# Editing a minibinder against a Daphnia Copia-like protein

Our target was a retrotransposon Copia-like N-terminal domain-containing protein from Daphnia, possibly just one domain of it: MNSAHKDVSHIAKYDGANFSLWKLGLFVLLEQNDLIDVTTGVFTLPEQAGEEIDEDIEDGIEDWRRKDVRARGFILSTTELSQQRLLISCTTAHQMWRTLSAQHLEHAADNRLDVQARFYSY

We began with this 69-residue minibinder: MSKKEKKLKKLEKRLERKVKRLKREHRRHLERLRRELGDLLGDEHFDRGERAYNRFLARAVRRALRRAA

Co-folded model of the target and the binder:
């Protein structure tokens, strides 16, 4: 009864309604693994930047891909199945993070509008 | 000045121009992200991300010049 070997067990899984709590746990995990910037998108590979500079920064490309794979794994492992289906078409960790973030922001806005609409409908 | 030193100087200038363009594009990308996600991430995160990207580019330039030397 004294098994405390699962640090990941402390991270609430995202169920569609607990974004802030999920983000807190996820970002601690990402920070411990140096994955924050890849996930939030502030660190990104240049799109078709010109062949010369791509040759000179090739090590960064491989490092980015490795971090992206790990970050996608953490997002999926901390997301309940019902939410994972929103991520099926995502190919990067940033896309996954952005998809759930956008859903959360729209959900918060819809709740405010829905309350107002109830007072003025039939 | 030797031929090798002239080649390195020419490469350095070319890389500086490329880095300047990449920094500009990245800043515009961060401006877009800040507009869309700023409520979730905070201004310090974007400022730190810009500095980290610039350091990454500086490292890449130093590696390229060392290989050419």
């Amino acid at each position: 009864m004294n098994s405390a070997h699962k640090d990941v067990s402390h991270i609430a899984k995202y169920d569609g309604a607990n974004f802030s709590l999920w983000k807190l746990g996820l970002f601690v995990l990402l920070e411990q693994n140096d994955l924050i910037d890849v996930t939030t998108g502030v660190f990104t590979l240049p799109e078709q930047a010109g062949e010369e500079i791509d040759e000179d920064i090739e090590d960064g490309i491989e490092d980015w891909r490795r971090k992206d794979v790990r970050a996608r794994g953490f997002i999926l492992s901390t997301t309940e199945l019902s939410q994972q289906r929103l991520l099926i078409s995502c190919t990067t960790a940033h896309q996954m993070w952005r998809t759930l973030s956008a859903q959360h922001l729209e959900h918060a806005a819809d709740n405010r509008l829905d309350v107002q609409a109830r007072f003025y409908s039939y | 000045m030797s031929k090798k030193e002239k080649k390195l100087k020419k490469l350095e200038k070319r890389l500086e121009r490329k880095v300047k363009r990449l920094k500009r594009e990245h800043r515009r990308h961060l401006e877009r992200l800040r507009r869309e996600l700023g409520d979730l991430l905070g201004d310090e995160h974007f400022d730190r991300g810009e500095r980290a990207y610039n350091r990454f580019l500086a490292r890449a330039v130093r590696r390229a010049l060392r290989r050419a030397a």

Every structure and outcome here came from a model's prediction, and none from an experiment.

The site centred on a target loop running through G41, V42, F43 and P46 into an acidic stretch that included E52 and D56. Nearby target helices contributed F19, F27, S101 and L105. The binder lay across this surface with two helices joined by a loop. Each mutant was made from the best design so far, which we will call the template, and compared with it.

## 1. L33P and F56L

After L33P and F56L, the binder showed a large loss in predicted affinity relative to the template. Binder L33, in the first helix, had rested on target G41 and V42. Binder F56, in the second, had covered target F43, I57 and G60. The mutant could not be placed reliably on the target. Proline disrupts helices and leucine offers less surface than phenylalanine, so either edit could have been responsible.

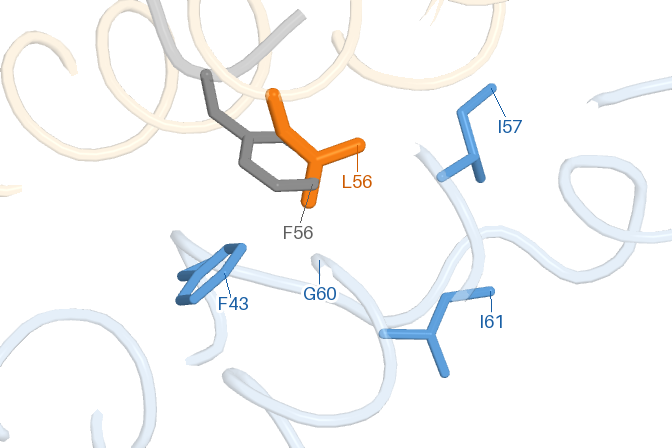
F56L near target F43, I57, G60 and I61, with the old side chain gray, the new one orange and target residues blue. Only one of the repeated predictions is pictured each time, with dashes for its possible hydrogen bonds; the text follows the consensus of the predictions, so the two can differ.

## 2. F56L

What F56L produced on its own was much weaker predicted binding, again with no dependable pose. Leucine kept the position hydrophobic, but that was not enough. Glycine has no side chain, so target G60 probably left room for a broad, flat ring to settle beside target F43 and I57.

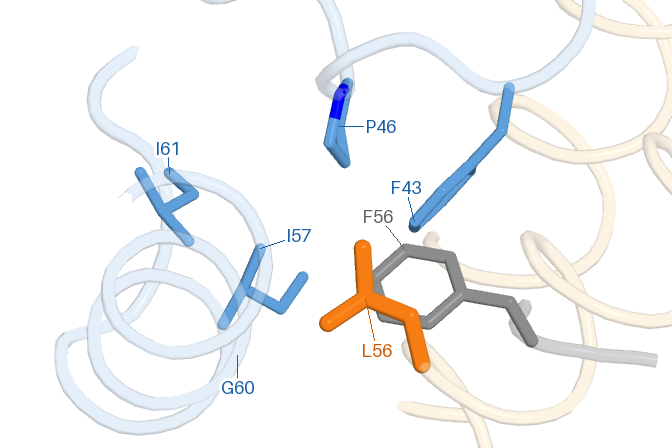
F56L with target F43, P46, I57, G60 and I61.

## 3. L30Y and L41F

In modelled binding, the L30Y and L41F mutant fell far short of the template. Binder L30, in the first helix, had lain against target V42, and L41, in the binder's loop, against target F27 and T40. No clear binding mode survived. Perhaps a rigid ring did not fit where a leucine had, though we could not tell at which position.

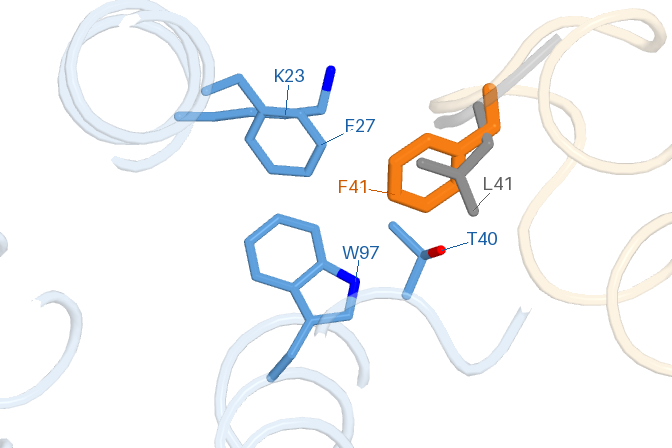
L41F with target K23, F27, T40 and W97.

## 4. K18R and R67L

There was reason to expect that K18R with R67L made binding much weaker. Binder K18, in the first helix, had leaned on target G50 and I53, while R67, near the end of the second, had formed a salt bridge with target D56. The mutant's position was uncertain. Removing a positive charge beside an acidic patch was a plausible cost, but the bulkier arginine at binder position 18 could also have mattered.

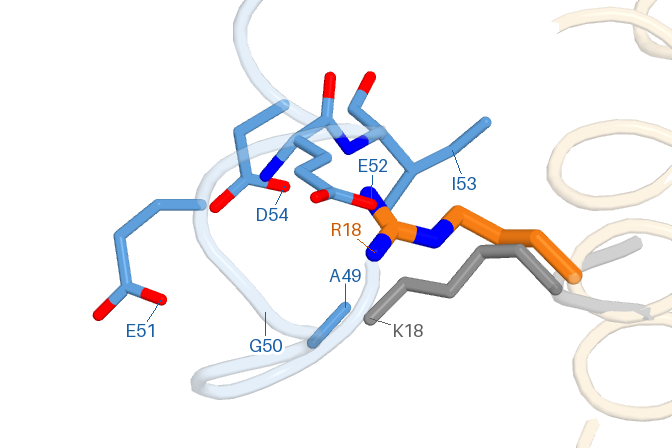
K18R, overlaid on the template's pose, with target A49 through D54.

## 5. R21Y and F46E

After R21Y and F46E, predicted affinity dropped far below the template's, and the pose became unreliable. Binder R21, in the first helix, had only grazed target A49. Binder F46, in the second, had joined the hydrophobic cluster around target V42. Burying a carboxylate there would be expensive, which made F46E the likelier suspect, although it was never tested alone.

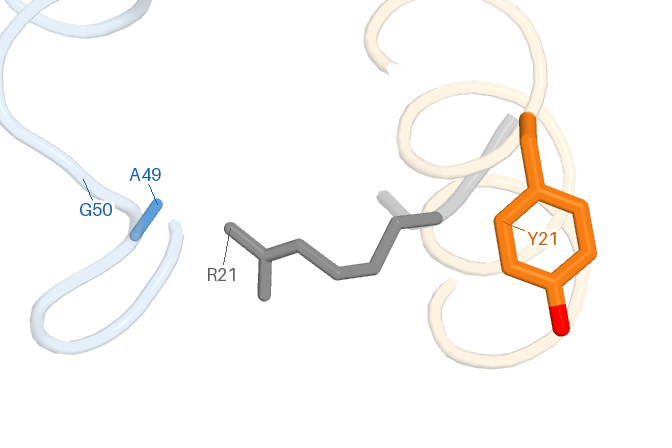
R21Y, overlaid on the template's pose, with target A49 and G50.

## 6. K18N

What K18N produced was tighter predicted binding. The binder's lysine had lain along target G50 and I53, whereas the asparagine merely brushed target A49, G50 and E52. These contacts did not explain the gain, though a short polar side chain may have been easier to accommodate beside the loop. K18N was carried forward into a new template.

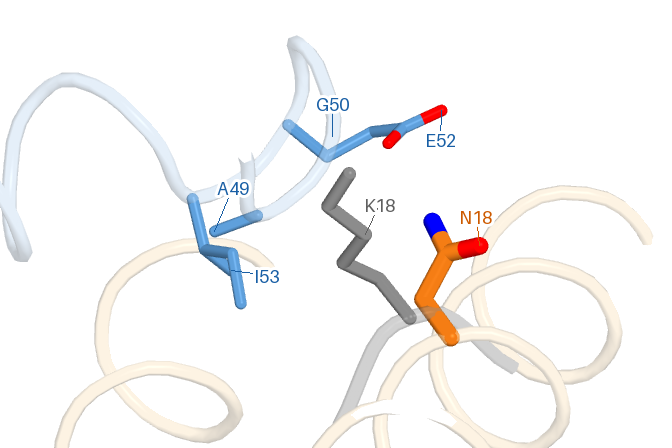
K18N with target A49, G50, E52 and I53.

## 7. E36D and A64M

The E36D and A64M mutant badly underperformed the template in predicted binding and had no trustworthy pose. In this template, binder E36 in the first helix made only glancing contact with target R98 and L105, as did binder A64 in the second with target E52, I53 and D56. Such light contacts explained little. Aspartate has less reach and favors helices less than glutamate, while methionine may have crowded a space that suited alanine.

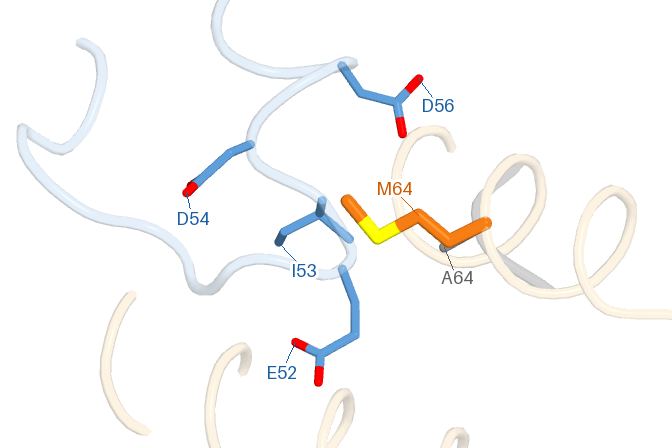
A64M, overlaid on the template's pose, with target E52, I53, D54 and D56.

## 8. L40A

With L40A, we had reason to expect far weaker binding. Binder L40, at the end of the first helix, had nestled among target F19, S101 and L105, with its backbone hydrogen-bonded to target K23. The mutant found no convincing placement. Alanine can offer the same backbone bond, so the loss probably came from the missing hydrophobic bulk.

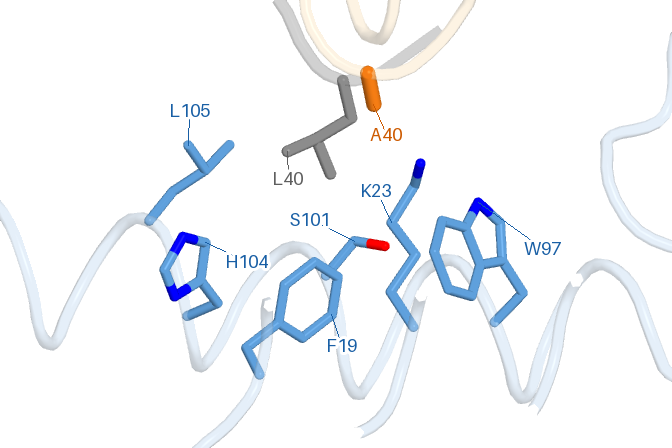
L40A with target F19, K23, W97, S101, H104 and L105.

## 9. R63L and R67M

After R63L and R67M, the binder showed a steep loss in computed affinity. Both arginines in its second helix had been salt-bridged to target D56, and binder R67 had also paired with target E55 and hydrogen-bonded to the backbone of target E52. Uncharged, hydrophobic replacements could supply none of this, which may be why the pose was no longer well defined. The share due to each edit remained unknown.

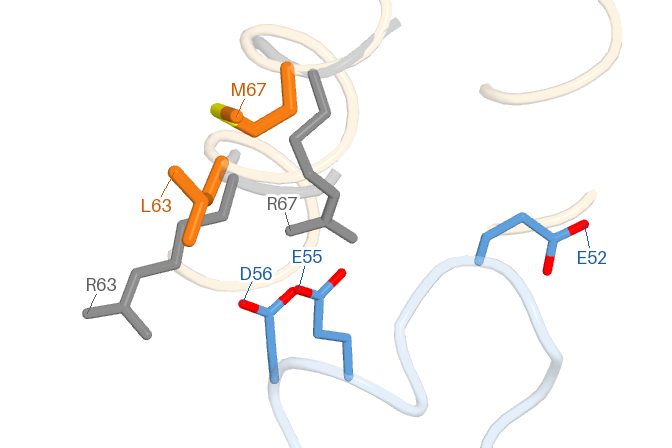
R63L and R67M, overlaid on the template's pose, with target E52, E55 and D56.

## 10. H29T and F56G

What H29T and F56G produced was much weaker modelled binding, with the binder's placement unresolved. Binder H29, in the first helix, had hydrogen-bonded to the backbone of target G41 and rested on target T44. Binder F56 had sat against target F43, L45 and I57. Threonine may have lacked the reach, and glycine both removed the ring and risked loosening the helix.

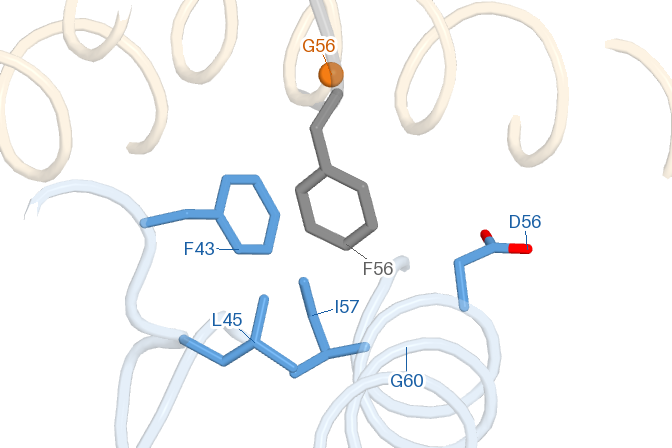
F56G, overlaid on the template's pose, with target F43, L45, D56, I57 and G60.

## 11. L37I and F56H

The L37I and F56H mutant trailed the template by a wide margin in predicted binding, and no firm pose emerged. Binder L37, in the first helix, had only skimmed target T40, H94, W97 and S101. At binder position 56, histidine kept a ring, but a smaller, more polar one that seemed ill suited to target F43, L45 and I57. That agreed with the F56L result, although the branched isoleucine might have added a cost of its own.

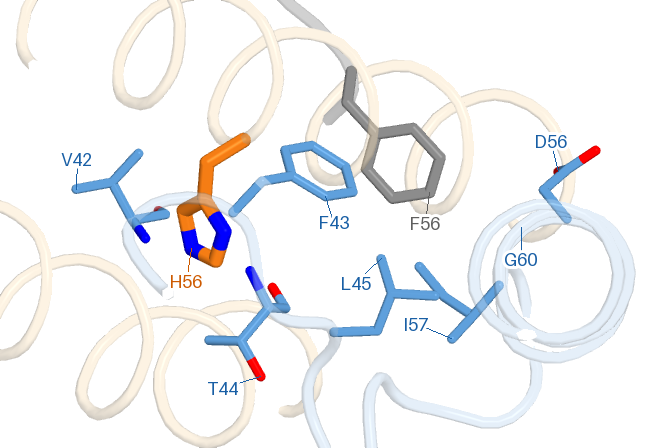
F56H, overlaid on the template's pose, with target V42, F43, T44, L45, D56, I57 and G60.

## 12. H45N

There was reason to expect that H45N weakened binding greatly. Binder H45, early in the second helix, had hydrogen-bonded to target T40 while lying against target T40 and V42. The mutant could not be positioned with confidence. Asparagine can also form hydrogen bonds, so the histidine's reach or ring surface was probably what it lacked.

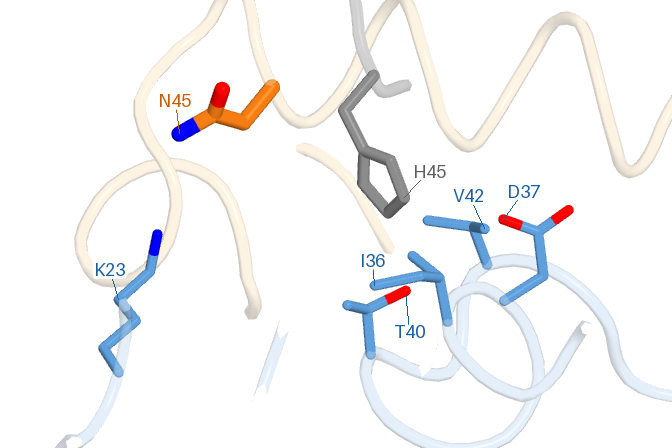
H45N, overlaid on the template's pose, with target K23, I36, D37, T40 and V42.

## 13. H26V and L30K

After H26V and L30K, predicted affinity fell sharply and the binding mode was unclear. Both residues had faced target V42 from the binder's first helix, H26 hydrogen-bonding to its backbone and L30 making hydrophobic contact. Valine's side chain cannot form that bond, and lysine brought a charge into a nonpolar cluster. Either could have done the damage.

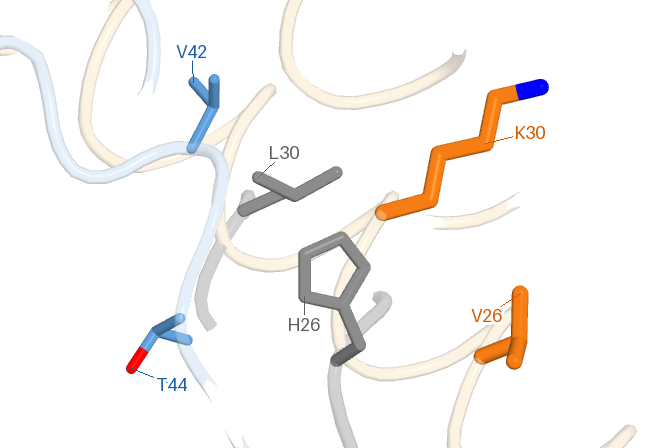
H26V and L30K, overlaid on the template's pose, with target V42 and T44.

## 14. Y53F and R67E

What Y53F with R67E produced was far weaker predicted binding and no credible pose. Binder Y53, in the second helix, had rested on target P46, and its edit removed only a hydroxyl. R67E, however, put a negative charge where the binder's arginine had engaged target E55, D56 and the backbone of E52. Repulsion seemed the more natural explanation, though this pair could not establish it.

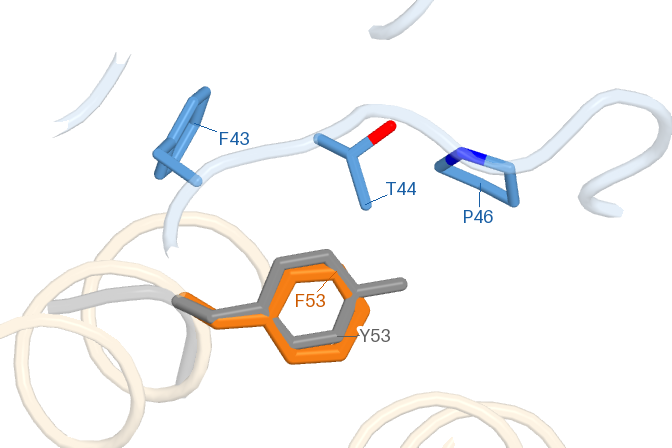
Y53F, overlaid on the template's pose, with target F43, T44 and P46.

## 15. L37Q and Y53F

The L37Q and Y53F mutant outperformed the template in predicted binding. Where the binder's leucine had made only faint contact, Q37 hydrogen-bonded to target W97 and S101, suggesting that this spot suited a polar amide. Binder F53 lay against target F43 and L45, whereas the tyrosine had met target P46. Elsewhere, binder N18 gained a hydrogen bond to the backbone of target A49.

Neither edit could claim the gain alone, but Y53F was evidently tolerable here, which strengthened the suspicion of R67E in the previous mutant. Both L37Q and Y53F joined the template.

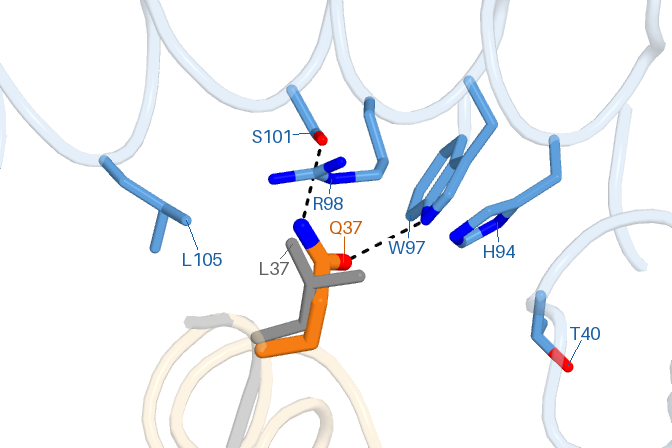
L37Q with target T40, H94, W97, R98, S101 and L105.

## 16. L22R and E25A

There was reason to expect that L22R with E25A made binding stronger. Binder L22, in the first helix, had rested on target P46 and A49. The arginine instead formed a salt bridge with target E51 and a hydrogen bond to the backbone of target E47. Binder position 25 had no lasting target contact before or after, but losing a negative charge near an acidic loop may have helped too, so the credit could not be divided.

The surroundings also shifted. Binder N18 traded its bond to target A49 for one to target E51, binder R21 formed a salt bridge with that same glutamate, and binder L15 met target I53. Binder F53 and F56 lost contact with target L45. Both edits were kept.

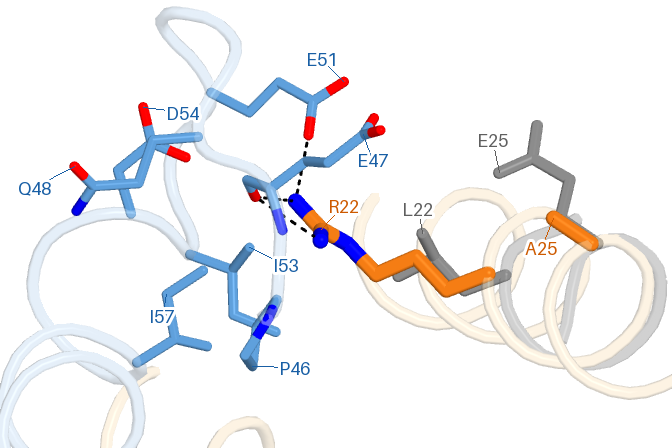
L22R and E25A with target P46, E47, Q48, E51, I53, D54 and I57.

## What the predictions favored

The best design overall carried K18N, L22R, E25A, L37Q and Y53F: MSKKEKKLKKLEKRLERNVKRRKRAHRRHLERLRREQGDLLGDEHFDRGERAFNRFLARAVRRALRRAA

Its predicted binding was far better than that of the starting design, and its interface was modelled with confidence.

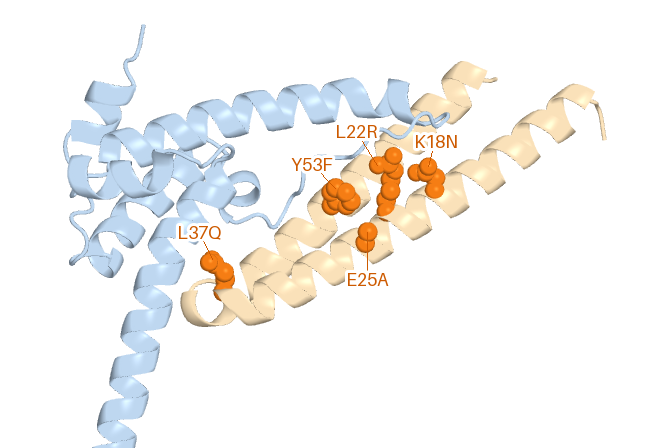
The final complex, with the target pale blue, the binder pale orange and the side chains that differ from the start as orange spheres.

The predictions favored a closely fitted hydrophobic centre. Binder F56 covered target F43, P46, I57 and G60, with binder F53 also against target F43. Binder L30, L33 and F46 surrounded target V42, binder L41 met target F27 and T40, and binder L40 filled the space by target F19 and L105. The evidence was clearest for phenylalanine at binder position 56, leucine at 40 and histidine at 45, where single edits each caused a large predicted loss. In the final design, that histidine lay against target F27.

Around this centre, the favored designs matched polar groups to polar partners. Binder H26 and H29 bonded to the target loop's backbone, binder Q37 to target W97 and S101, and binder N18 to target E51. Arginines answered the target's acids: binder R14 at target E52, binder R21 and R22 at target E51, binder R48 at target E31 and D37, and binder R63 and R67 around target E55 and D56.

The predictions argued against shrinking the binder's side chains at 40, 45 or 56. More tentatively, since those edits came in pairs, they disfavored proline in the first helix, charges or extra bulk beside target V42, and neutralizing or reversing the arginines that faced target D56.